# Tuning a nanobody against a CFEM domain protein

The starting design is a nanobody resting against the helices of its target, a CFEM domain-containing protein. Every structure and binding outcome here is a computed prediction, with no measured affinity behind it.

Target: MKLTTLLAVTLATLAASQTINDVPKCAIPCLDDAIKSKTSCDVKDYKCVCKKENFRKVQGAATACVVQKCGSDVALQQVLPATRKLCAAQ

Starting design: QVQLQESGGGLVQPGGSLRLSCIASGRISDDANMGWFRQVPGKERTFVSGIRWDDGAAYYVNSVKGRFTISRDRAKNTVYLQMNSLKPEDTAVYYCAALEEFFGFSYWGQGTQVTVSS

This is the structural model for those sequences.
Amino acid sequence: MKLTTLLAVTLATLAASQTINDVPKCAIPCLDDAIKSKTSCDVKDYKCVCKKENFRKVQGAATACVVQKCGSDVALQQVLPATRKLCAAQ
Amino acid sequence: QVQLQESGGGLVQPGGSLRLSCIASGRISDDANMGWFRQVPGKERTFVSGIRWDDGAAYYVNSVKGRFTISRDRAKNTVYLQMNSLKPEDTAVYYCAALEEFFGFSYWGQGTQVTVSS
């Protein structure tokens, strides 16, 4: 009983706390601007942003900015996987 | 779904130029980004250039800025890569790719060889 409770709490806490912090900070202004311009979501409302239609628009609009601000290696190897992981946790 | 076919590769001397083409079959979403990657044998595929399908916003890896130009023709469903001032280090197989799924590039061409040698 105690082990099962600890596992459930630990899994939820790890998923929530790690995903947003994994996004490189250079990408944050690009993502925020795309969220504002392409969706009706609040900028920090990742459940809204990660809905299929919203995230497609955000990714499409933000990619050029992220590549320019972070460089292509960081954009593709860090930002893209981190945003994928963030959205999978929602 | 989208199928991609590259053409325009070949052998060229340093300082020369090539123009790569990528014809897409099927619909490309307005939210899509199209791009070019390249691969040297034994190494990972690396990004070269991308373009937003809707408005044509282009972006480049630093090593090709000023030498390569990406463009697209929506009416022909085609993406181009104009490669000028080619260097031996540009030698690679070049792949066209489409970013149409939420989390990554999902469609790839078969590749076209570019060789820059004396």

Numbering is sequential along each chain. Target residues are labelled as such, and all others are the nanobody's.

The CDR3 loop lies against target Lys52, Phe55, Gln59, Leu76 and Arg84. CDR1 meets target Arg56, Lys57 and Gly60, while CDR2 covers target Ala61, Thr63, Ala64 and Val67. Framework residues Phe37 and Phe47 add contact around target Val67, Ser72 and Leu76.

Each trial modifies the reference, meaning the best design so far.

## Trial 1: valine in place of Tyr59, isoleucine in place of Phe103

Problem: Tyr59 covers target Thr63, Ala64 and Val67. Phe103 touches target Arg84 and hydrogen-bonds to it through the backbone. If these substitutions were made, would predicted binding suffer?

Solution: Yes, severely, and no reliable pose emerges. Short, branched side chains may not span the surfaces the rings covered.

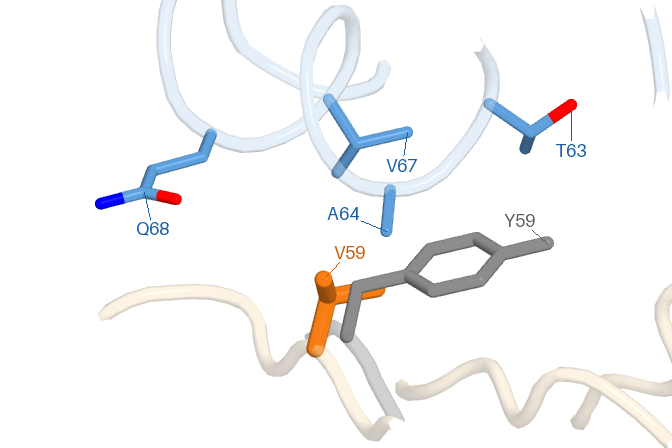
Valine in place of Tyr59 near target Thr63, Ala64 and Val67, with the old side chain gray, the new orange and the target blue. Throughout, dashed lines are the polar contacts of just the one model drawn; a bond that most other predictions lack is treated as absent in the text.

## Trial 2: tryptophan in place of Asp31, tyrosine in place of Leu99

Problem: Asp31 lies against target Arg56 and Lys57, and Leu99 against target Gln59. Does this pair affect predicted binding?

Solution: It seems to: binding weakens, and the pose becomes uncertain. Lost negative charge or added bulk could be responsible.

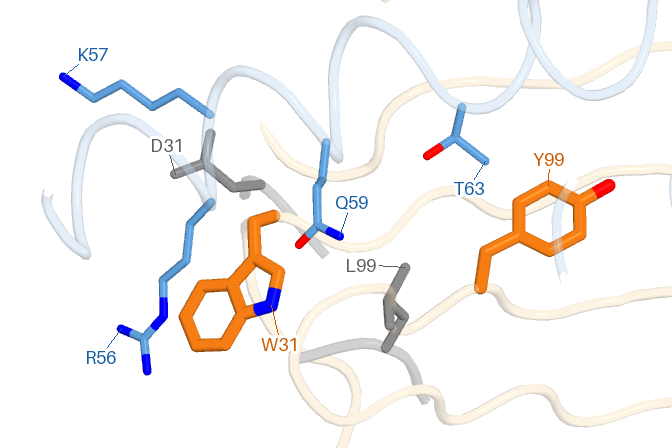
Tryptophan in place of Asp31 and tyrosine in place of Leu99, near target Arg56, Lys57 and Gln59.

## Trial 3: tyrosine in place of Ser29, threonine in place of Ala58, glutamine in place of Phe105

Problem: Ser29 grazes target Arg56, Ala58 grazes target Gln68, and Phe105 rests on target Leu76. Do these substitutions sacrifice predicted binding strength?

Solution: Yes, a great deal, leaving no dependable pose. Polar glutamine may be a poor partner for leucine, though the other changes could contribute.

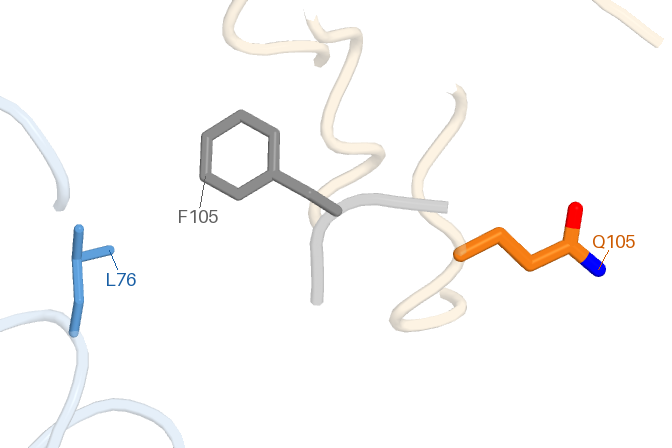
Glutamine in place of Phe105, overlaid on the reference pose beside target Leu76.

## Trial 4: serine in place of both Ala32 and Ala57, glutamate in place of Phe102

Problem: Neither alanine has a steady target contact, while Phe102 meets target Lys52 and Phe55. Would you expect predicted affinity to go up or down?

Solution: Up, and this becomes the reference. Glu102 keeps both contacts, and the serines stay clear of the target. Ser29 gains a hydrogen bond to target Arg56, and Phe103 and Gly104 gain backbone hydrogen bonds to target Gln59. The loop may seat better, but no single substitution can take the credit.

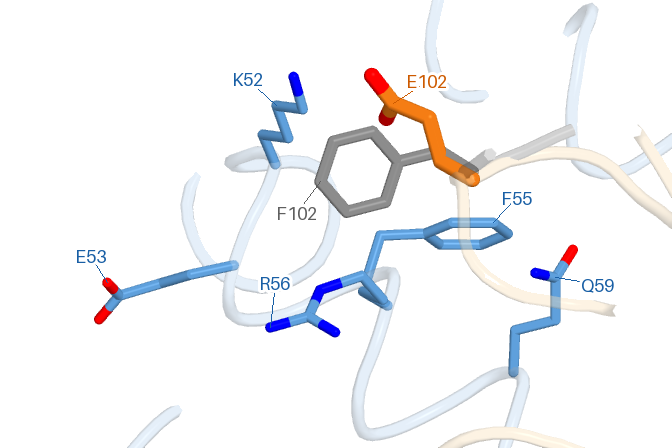
Glutamate in place of Phe102, near target Lys52, Phe55 and Arg56.

## Trial 5: glutamate in place of Asp54, methionine in place of both Leu99 and Phe103

Problem: Asp54 has no steady partner, and Leu99 touches target Gln59. Phe103 now lies against target Phe55, Thr83, Arg84 and Cys87. Would predicted binding suffer?

Solution: No, it improves, giving a new reference. Glu54 forms a salt bridge with target Lys38, presumably through its longer reach, and Met99 adds target Thr63. These gains may outweigh the losses: Met103 keeps only target Phe55 and Arg84, Ser29 loses its hydrogen bond, and Glu102 leaves target Lys52.

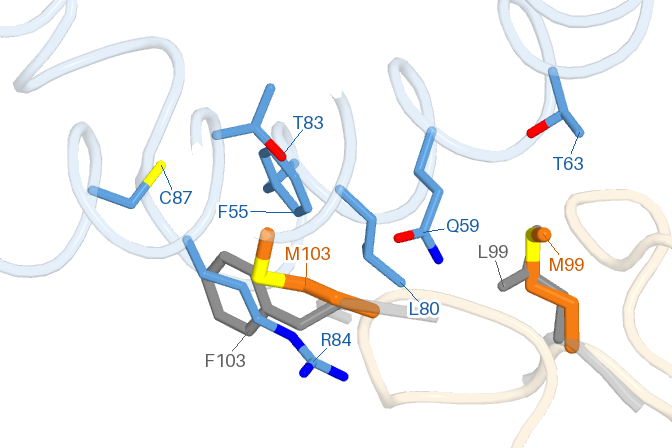
Methionine in place of Leu99 and Phe103, near target Phe55, Gln59, Thr63 and Arg84.

## Trial 6: tryptophan in place of Tyr59, tyrosine in place of Met99

Problem: Tyr59 covers target Thr63, Ala64 and Val67, and Met99 touches target Gln59 and Thr63. Tell me whether larger side chains affect predicted binding.

Solution: They seem to: it weakens sharply, with no convincing pose. Either ring may crowd the helix.

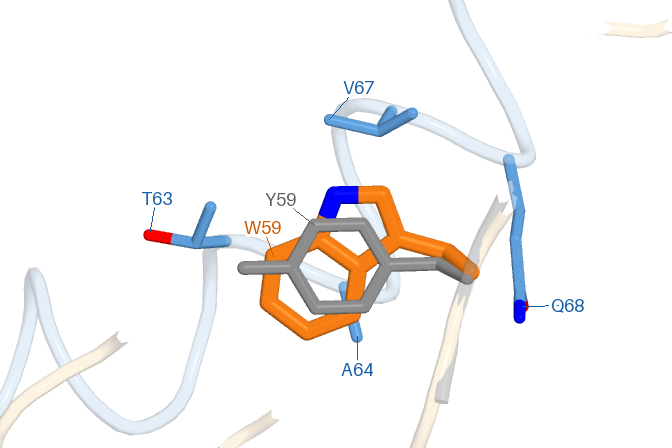
Tryptophan in place of Tyr59, overlaid on the reference pose near target Thr63, Ala64 and Val67.

## Trial 7: glutamine in place of Asp31, leucine in place of both Arg52 and Glu102

Problem: Asp31 now forms a salt bridge with target Arg56. Arg52 touches target Ala61, close to the like charge of target Lys38. Glu102 has a backbone hydrogen bond to target Gln59. Is predicted strength sacrificed?

Solution: Yes, heavily, and the pose is unresolved. Neutral glutamine cannot keep the salt bridge, and any relief from removing arginine's charge apparently fails to compensate.

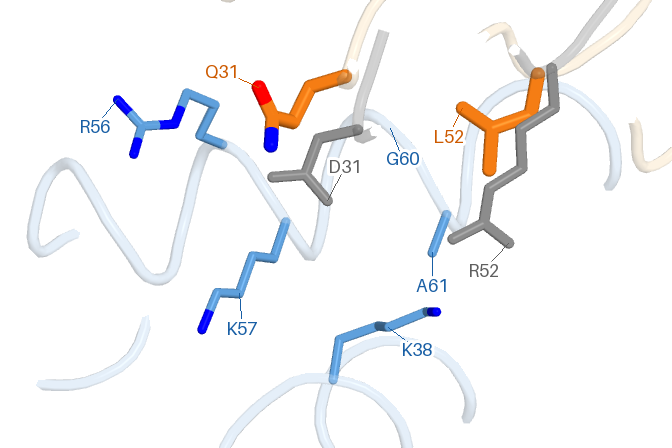
Glutamine in place of Asp31 and leucine in place of Arg52, near target Lys38, Arg56 and Ala61.

## Trial 8: threonine in place of Ile28, phenylalanine in place of both Glu102 and Met103

Problem: Ile28 has no steady target contact, Glu102's backbone bonds to target Gln59, and Met103 meets target Phe55 and Arg84. Which way does predicted affinity move?

Solution: Far down. Phe102 touches target Lys52 and Phe55, but Phe103 only brushes target Arg84. Adjacent rings may hinder each other's seating, though Thr28, still without a contact, could act indirectly.

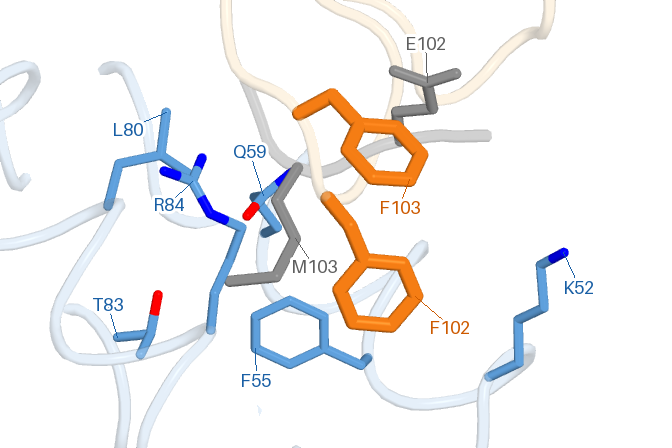
Phenylalanine in place of Glu102 and Met103, near target Lys52, Phe55 and Arg84.

## Trial 9: valine in place of Tyr59, leucine in place of Gly104

Problem: Tyr59 sits over target Thr63, Ala64 and Val67, while Gly104's backbone bonds to target Gln59. With these substitutions, would predicted binding suffer?

Solution: Yes, badly, and no trustworthy pose remains. Valine offers less surface, and leucine may not fit the space or backbone shape that glycine allows.

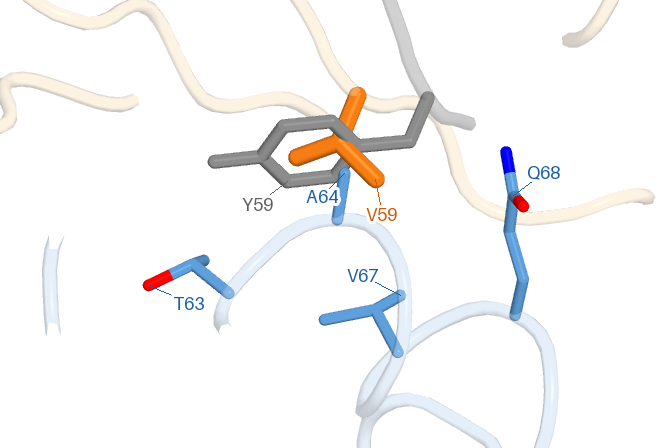
Valine in place of Tyr59, near target Thr63, Ala64 and Val67.

## Trial 10: valine in place of Arg52, aspartate in place of Glu54, methionine in place of Ala58

Problem: Arg52 touches target Ala61, Glu54 pairs with target Lys38, and Ala58 skims target Gln68. Does this CDR2 remodelling affect predicted binding?

Solution: It seems to: binding weakens greatly, without a settled pose. Asp54 may fall short of the lysine, but earlier designs docked with it, which casts suspicion on the other substitutions.

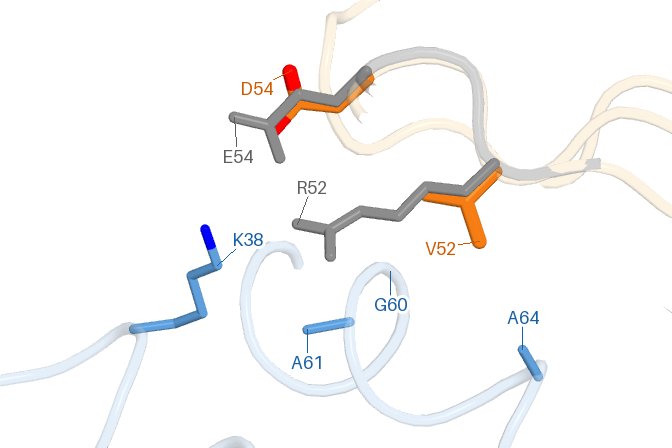
Valine in place of Arg52 and aspartate in place of Glu54, overlaid on the reference pose near target Lys38 and Ala61.

## Trial 11: leucine in place of Glu102, phenylalanine in place of Met103

Problem: Glu102's backbone bonds to target Gln59, and Met103 touches target Phe55 and Arg84. Does this pair sacrifice predicted strength?

Solution: No, strength improves, and this becomes the reference. Leu102 nestles against target Lys52, Phe55 and Arg56. Phe103 adds target Thr83 and Cys87, plus a backbone hydrogen bond to target Gln59. Asn33 gains target Thr63 and Arg52 gains target Gly60, although Asp31 loses its salt bridge and Met99 leaves target Thr63. Comparison with trial 8 suggests that leucine leaves the neighbouring ring more room, though that trial also changed Ile28.

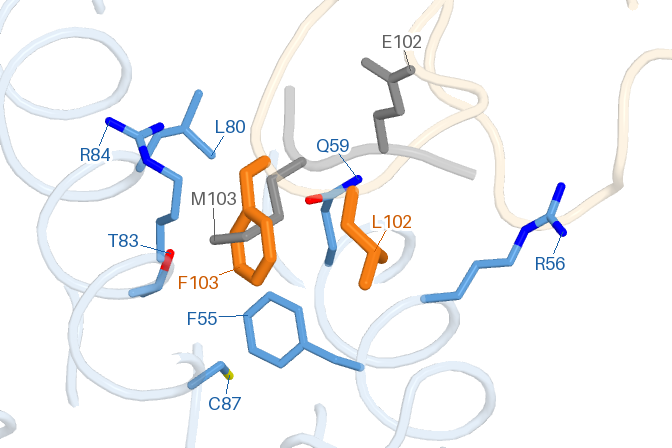
Leucine in place of Glu102 and phenylalanine in place of Met103, near target Phe55, Arg56, Arg84 and Cys87.

## Trial 12: glutamine in place of Ala58, methionine in place of Tyr59

Problem: Ala58 skims target Gln68, and Tyr59 covers target Thr63, Ala64 and Val67. Does predicted affinity rise or fall?

Solution: It falls steeply, and the pose is uncertain. Flexible methionine may be a poor stand-in for a flat ring.

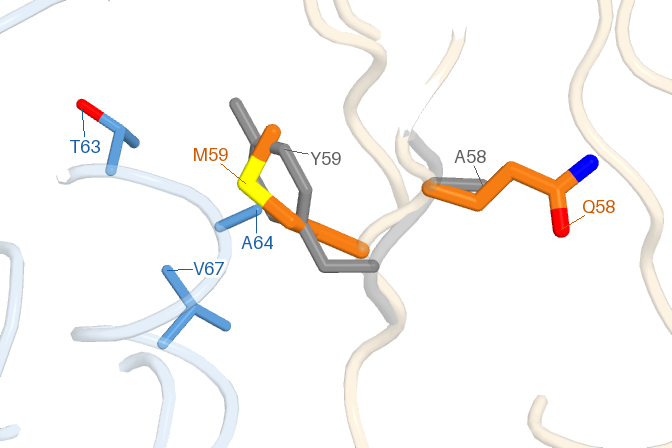
Glutamine in place of Ala58 and methionine in place of Tyr59, overlaid on the reference pose near target Thr63, Ala64 and Val67.

## Trial 13: lysine in place of Met99, aspartate in place of Glu101, alanine in place of Gly104

Problem: All three sit by target Gln59: Met99 rests on it, Glu101's backbone bonds to it, and Gly104 grazes it and target Leu80. Would predicted binding suffer?

Solution: Yes, severely, with no reliable pose. Burying lysine's charge or stiffening the loop could disturb this cluster.

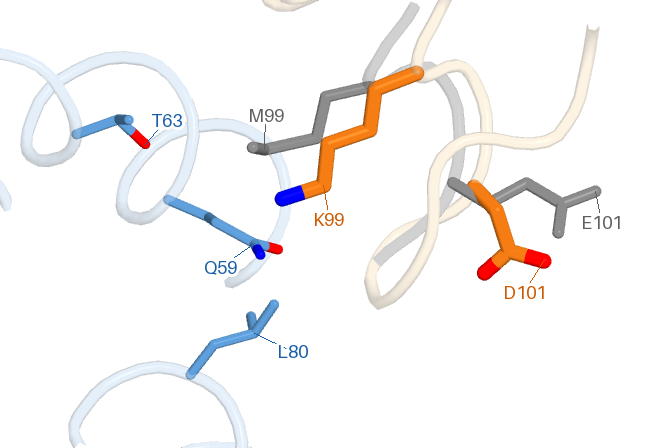
Lysine in place of Met99 and aspartate in place of Glu101, near target Gln59, Thr63 and Leu80.

## Trial 14: arginine in place of Asp31, leucine in place of Arg52, isoleucine in place of Leu102

Problem: Asp31 meets target Arg56 and Lys57, Arg52 hydrogen-bonds to target Gly60's backbone, and Leu102 touches target Lys52, Phe55 and Arg56. Tell me whether predicted binding changes.

Solution: It weakens drastically, and no clear pose survives. Arg31 would face positive neighbours, and Leu52's side chain cannot make the hydrogen bond.

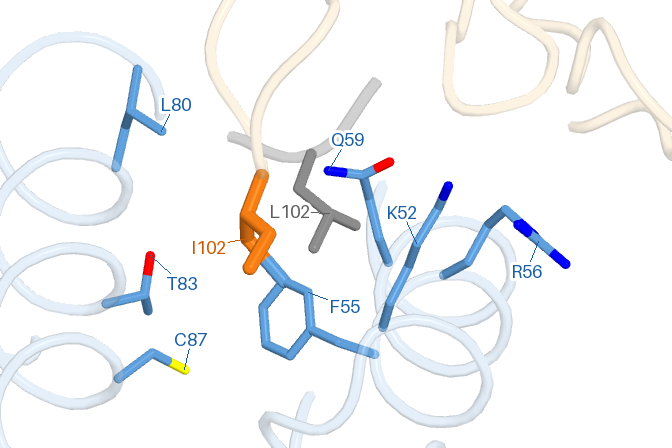
Isoleucine in place of Leu102, near target Lys52, Phe55 and Arg56.

## Trial 15: tryptophan in place of Tyr59, lysine in place of Glu100, leucine in place of Phe105

Problem: Tyr59 covers target Thr63, Ala64 and Val67, Glu100 brushes target Arg56, and Phe105 rests on target Leu76. Is predicted strength sacrificed?

Solution: Yes, greatly, and the pose is in doubt. Lysine may repel the arginine, while both ring replacements could spoil the fit.

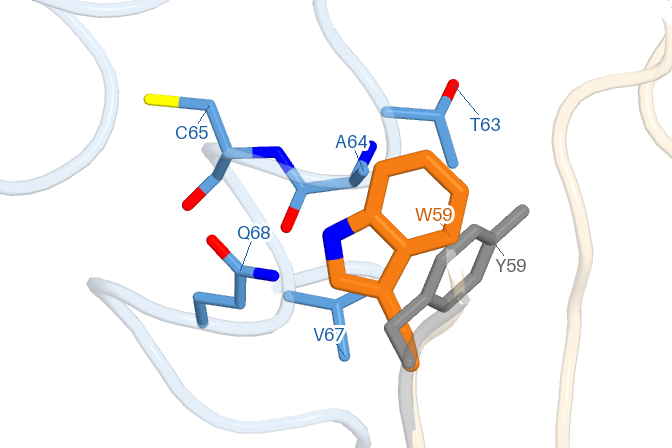
Tryptophan in place of Tyr59, overlaid on the reference pose near target Thr63, Ala64 and Val67.

## Trial 16: histidine in place of Tyr59, methionine in place of Phe103

Problem: Tyr59 covers target Thr63, Ala64 and Val67, while Phe103 meets target Phe55, Thr83, Arg84 and Cys87. Do these push predicted affinity up or down?

Solution: Far down, with no dependable pose. An earlier reference tolerated Met103, so the smaller, more polar histidine is the likelier cause.

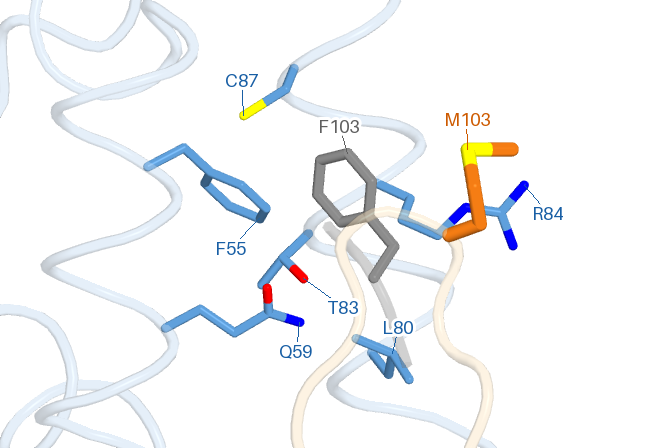
Methionine in place of Phe103, near target Phe55, Thr83, Arg84 and Cys87.

## Trial 17: arginine in place of Tyr59, leucine in place of Glu101

Problem: Tyr59 lies across target Thr63, Ala64 and Val67, and Glu101's backbone bonds to target Gln59. Would predicted binding suffer?

Solution: Yes, markedly, and the pose is unresolved. Charged arginine probably suits this largely nonpolar patch poorly.

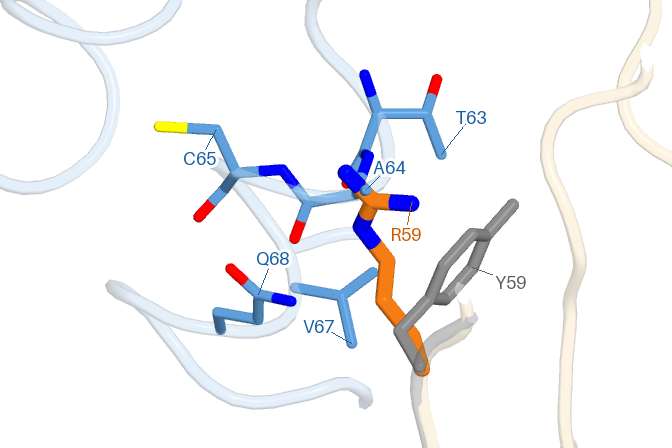
Arginine in place of Tyr59, overlaid on the reference pose near target Thr63, Ala64 and Val67.

## Trial 18: isoleucine in place of Glu101, alanine in place of Phe103

Problem: Both backbones bond to target Gln59, and Phe103 also contacts target Phe55, Thr83, Arg84 and Cys87. Does this pair affect predicted binding?

Solution: It seems to: binding weakens greatly. Ala103 merely grazes target Arg84. Ile101 takes over target Lys52 and Arg56 from Leu102, which gains a backbone hydrogen bond to target Arg84. The loop appears to shift, perhaps for want of its anchoring ring.

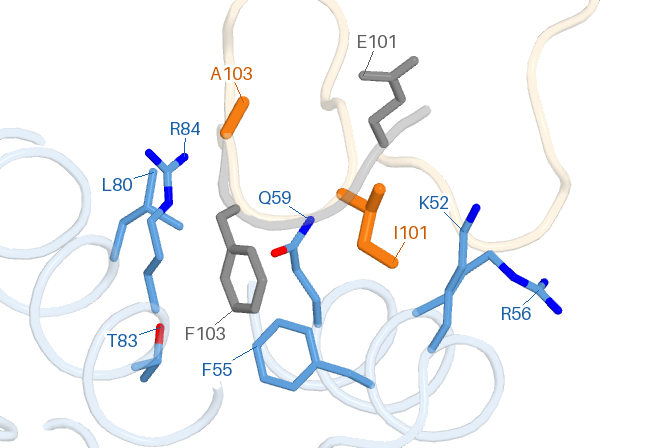
Isoleucine in place of Glu101 and alanine in place of Phe103, near target Lys52, Phe55, Arg56 and Arg84.

## The final design

The best design comes from trial 11, with a confidently modelled interface and far better predicted binding than the start. It carries Ser32, Glu54, Ser57, Met99 and Leu102, with the original Phe103 restored.

Final design: QVQLQESGGGLVQPGGSLRLSCIASGRISDDSNMGWFRQVPGKERTFVSGIRWEDGSAYYVNSVKGRFTISRDRAKNTVYLQMNSLKPEDTAVYYCAAMEELFGFSYWGQGTQVTVSS

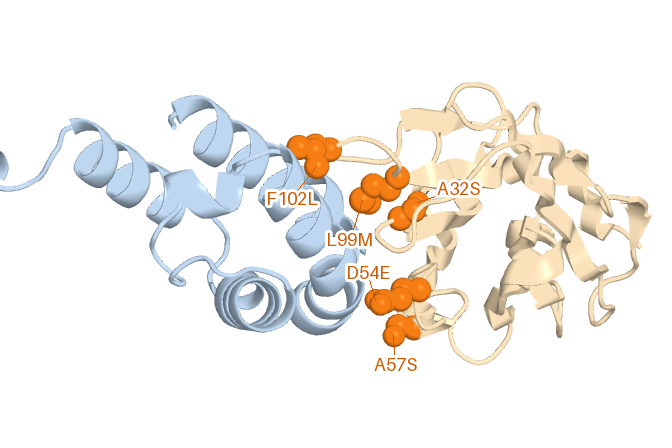
The final complex, with the target pale blue, the nanobody pale orange and side chains that differ from the start as orange spheres.

## What this target wants

The predictions favor a nonpolar CDR3 tip: leucine at 102 beside target Phe55, and phenylalanine at 103 reaching target Thr83, Arg84 and Cys87. They also favor flexible Met99, Gly104 and backbone hydrogen bonds to target Gln59, with Phe37, Phe47 and Phe105 around target Leu76.

In CDR2, they favor Tyr59 over target Thr63, Ala64 and Val67, Glu54 reaching target Lys38, and Arg52 despite that nearby positive charge. Both Arg52 and CDR1's Asn33 hydrogen-bond to target Gly60's backbone, while acidic Asp31 faces target Arg56 and Lys57.

The predictions disfavor replacing Asp31, Arg52 or Tyr59, putting tyrosine or lysine at 99, shrinking 103 to alanine, and adding positive charge near target Arg56. Because substitutions always came in groups, each of these preferences is an inference.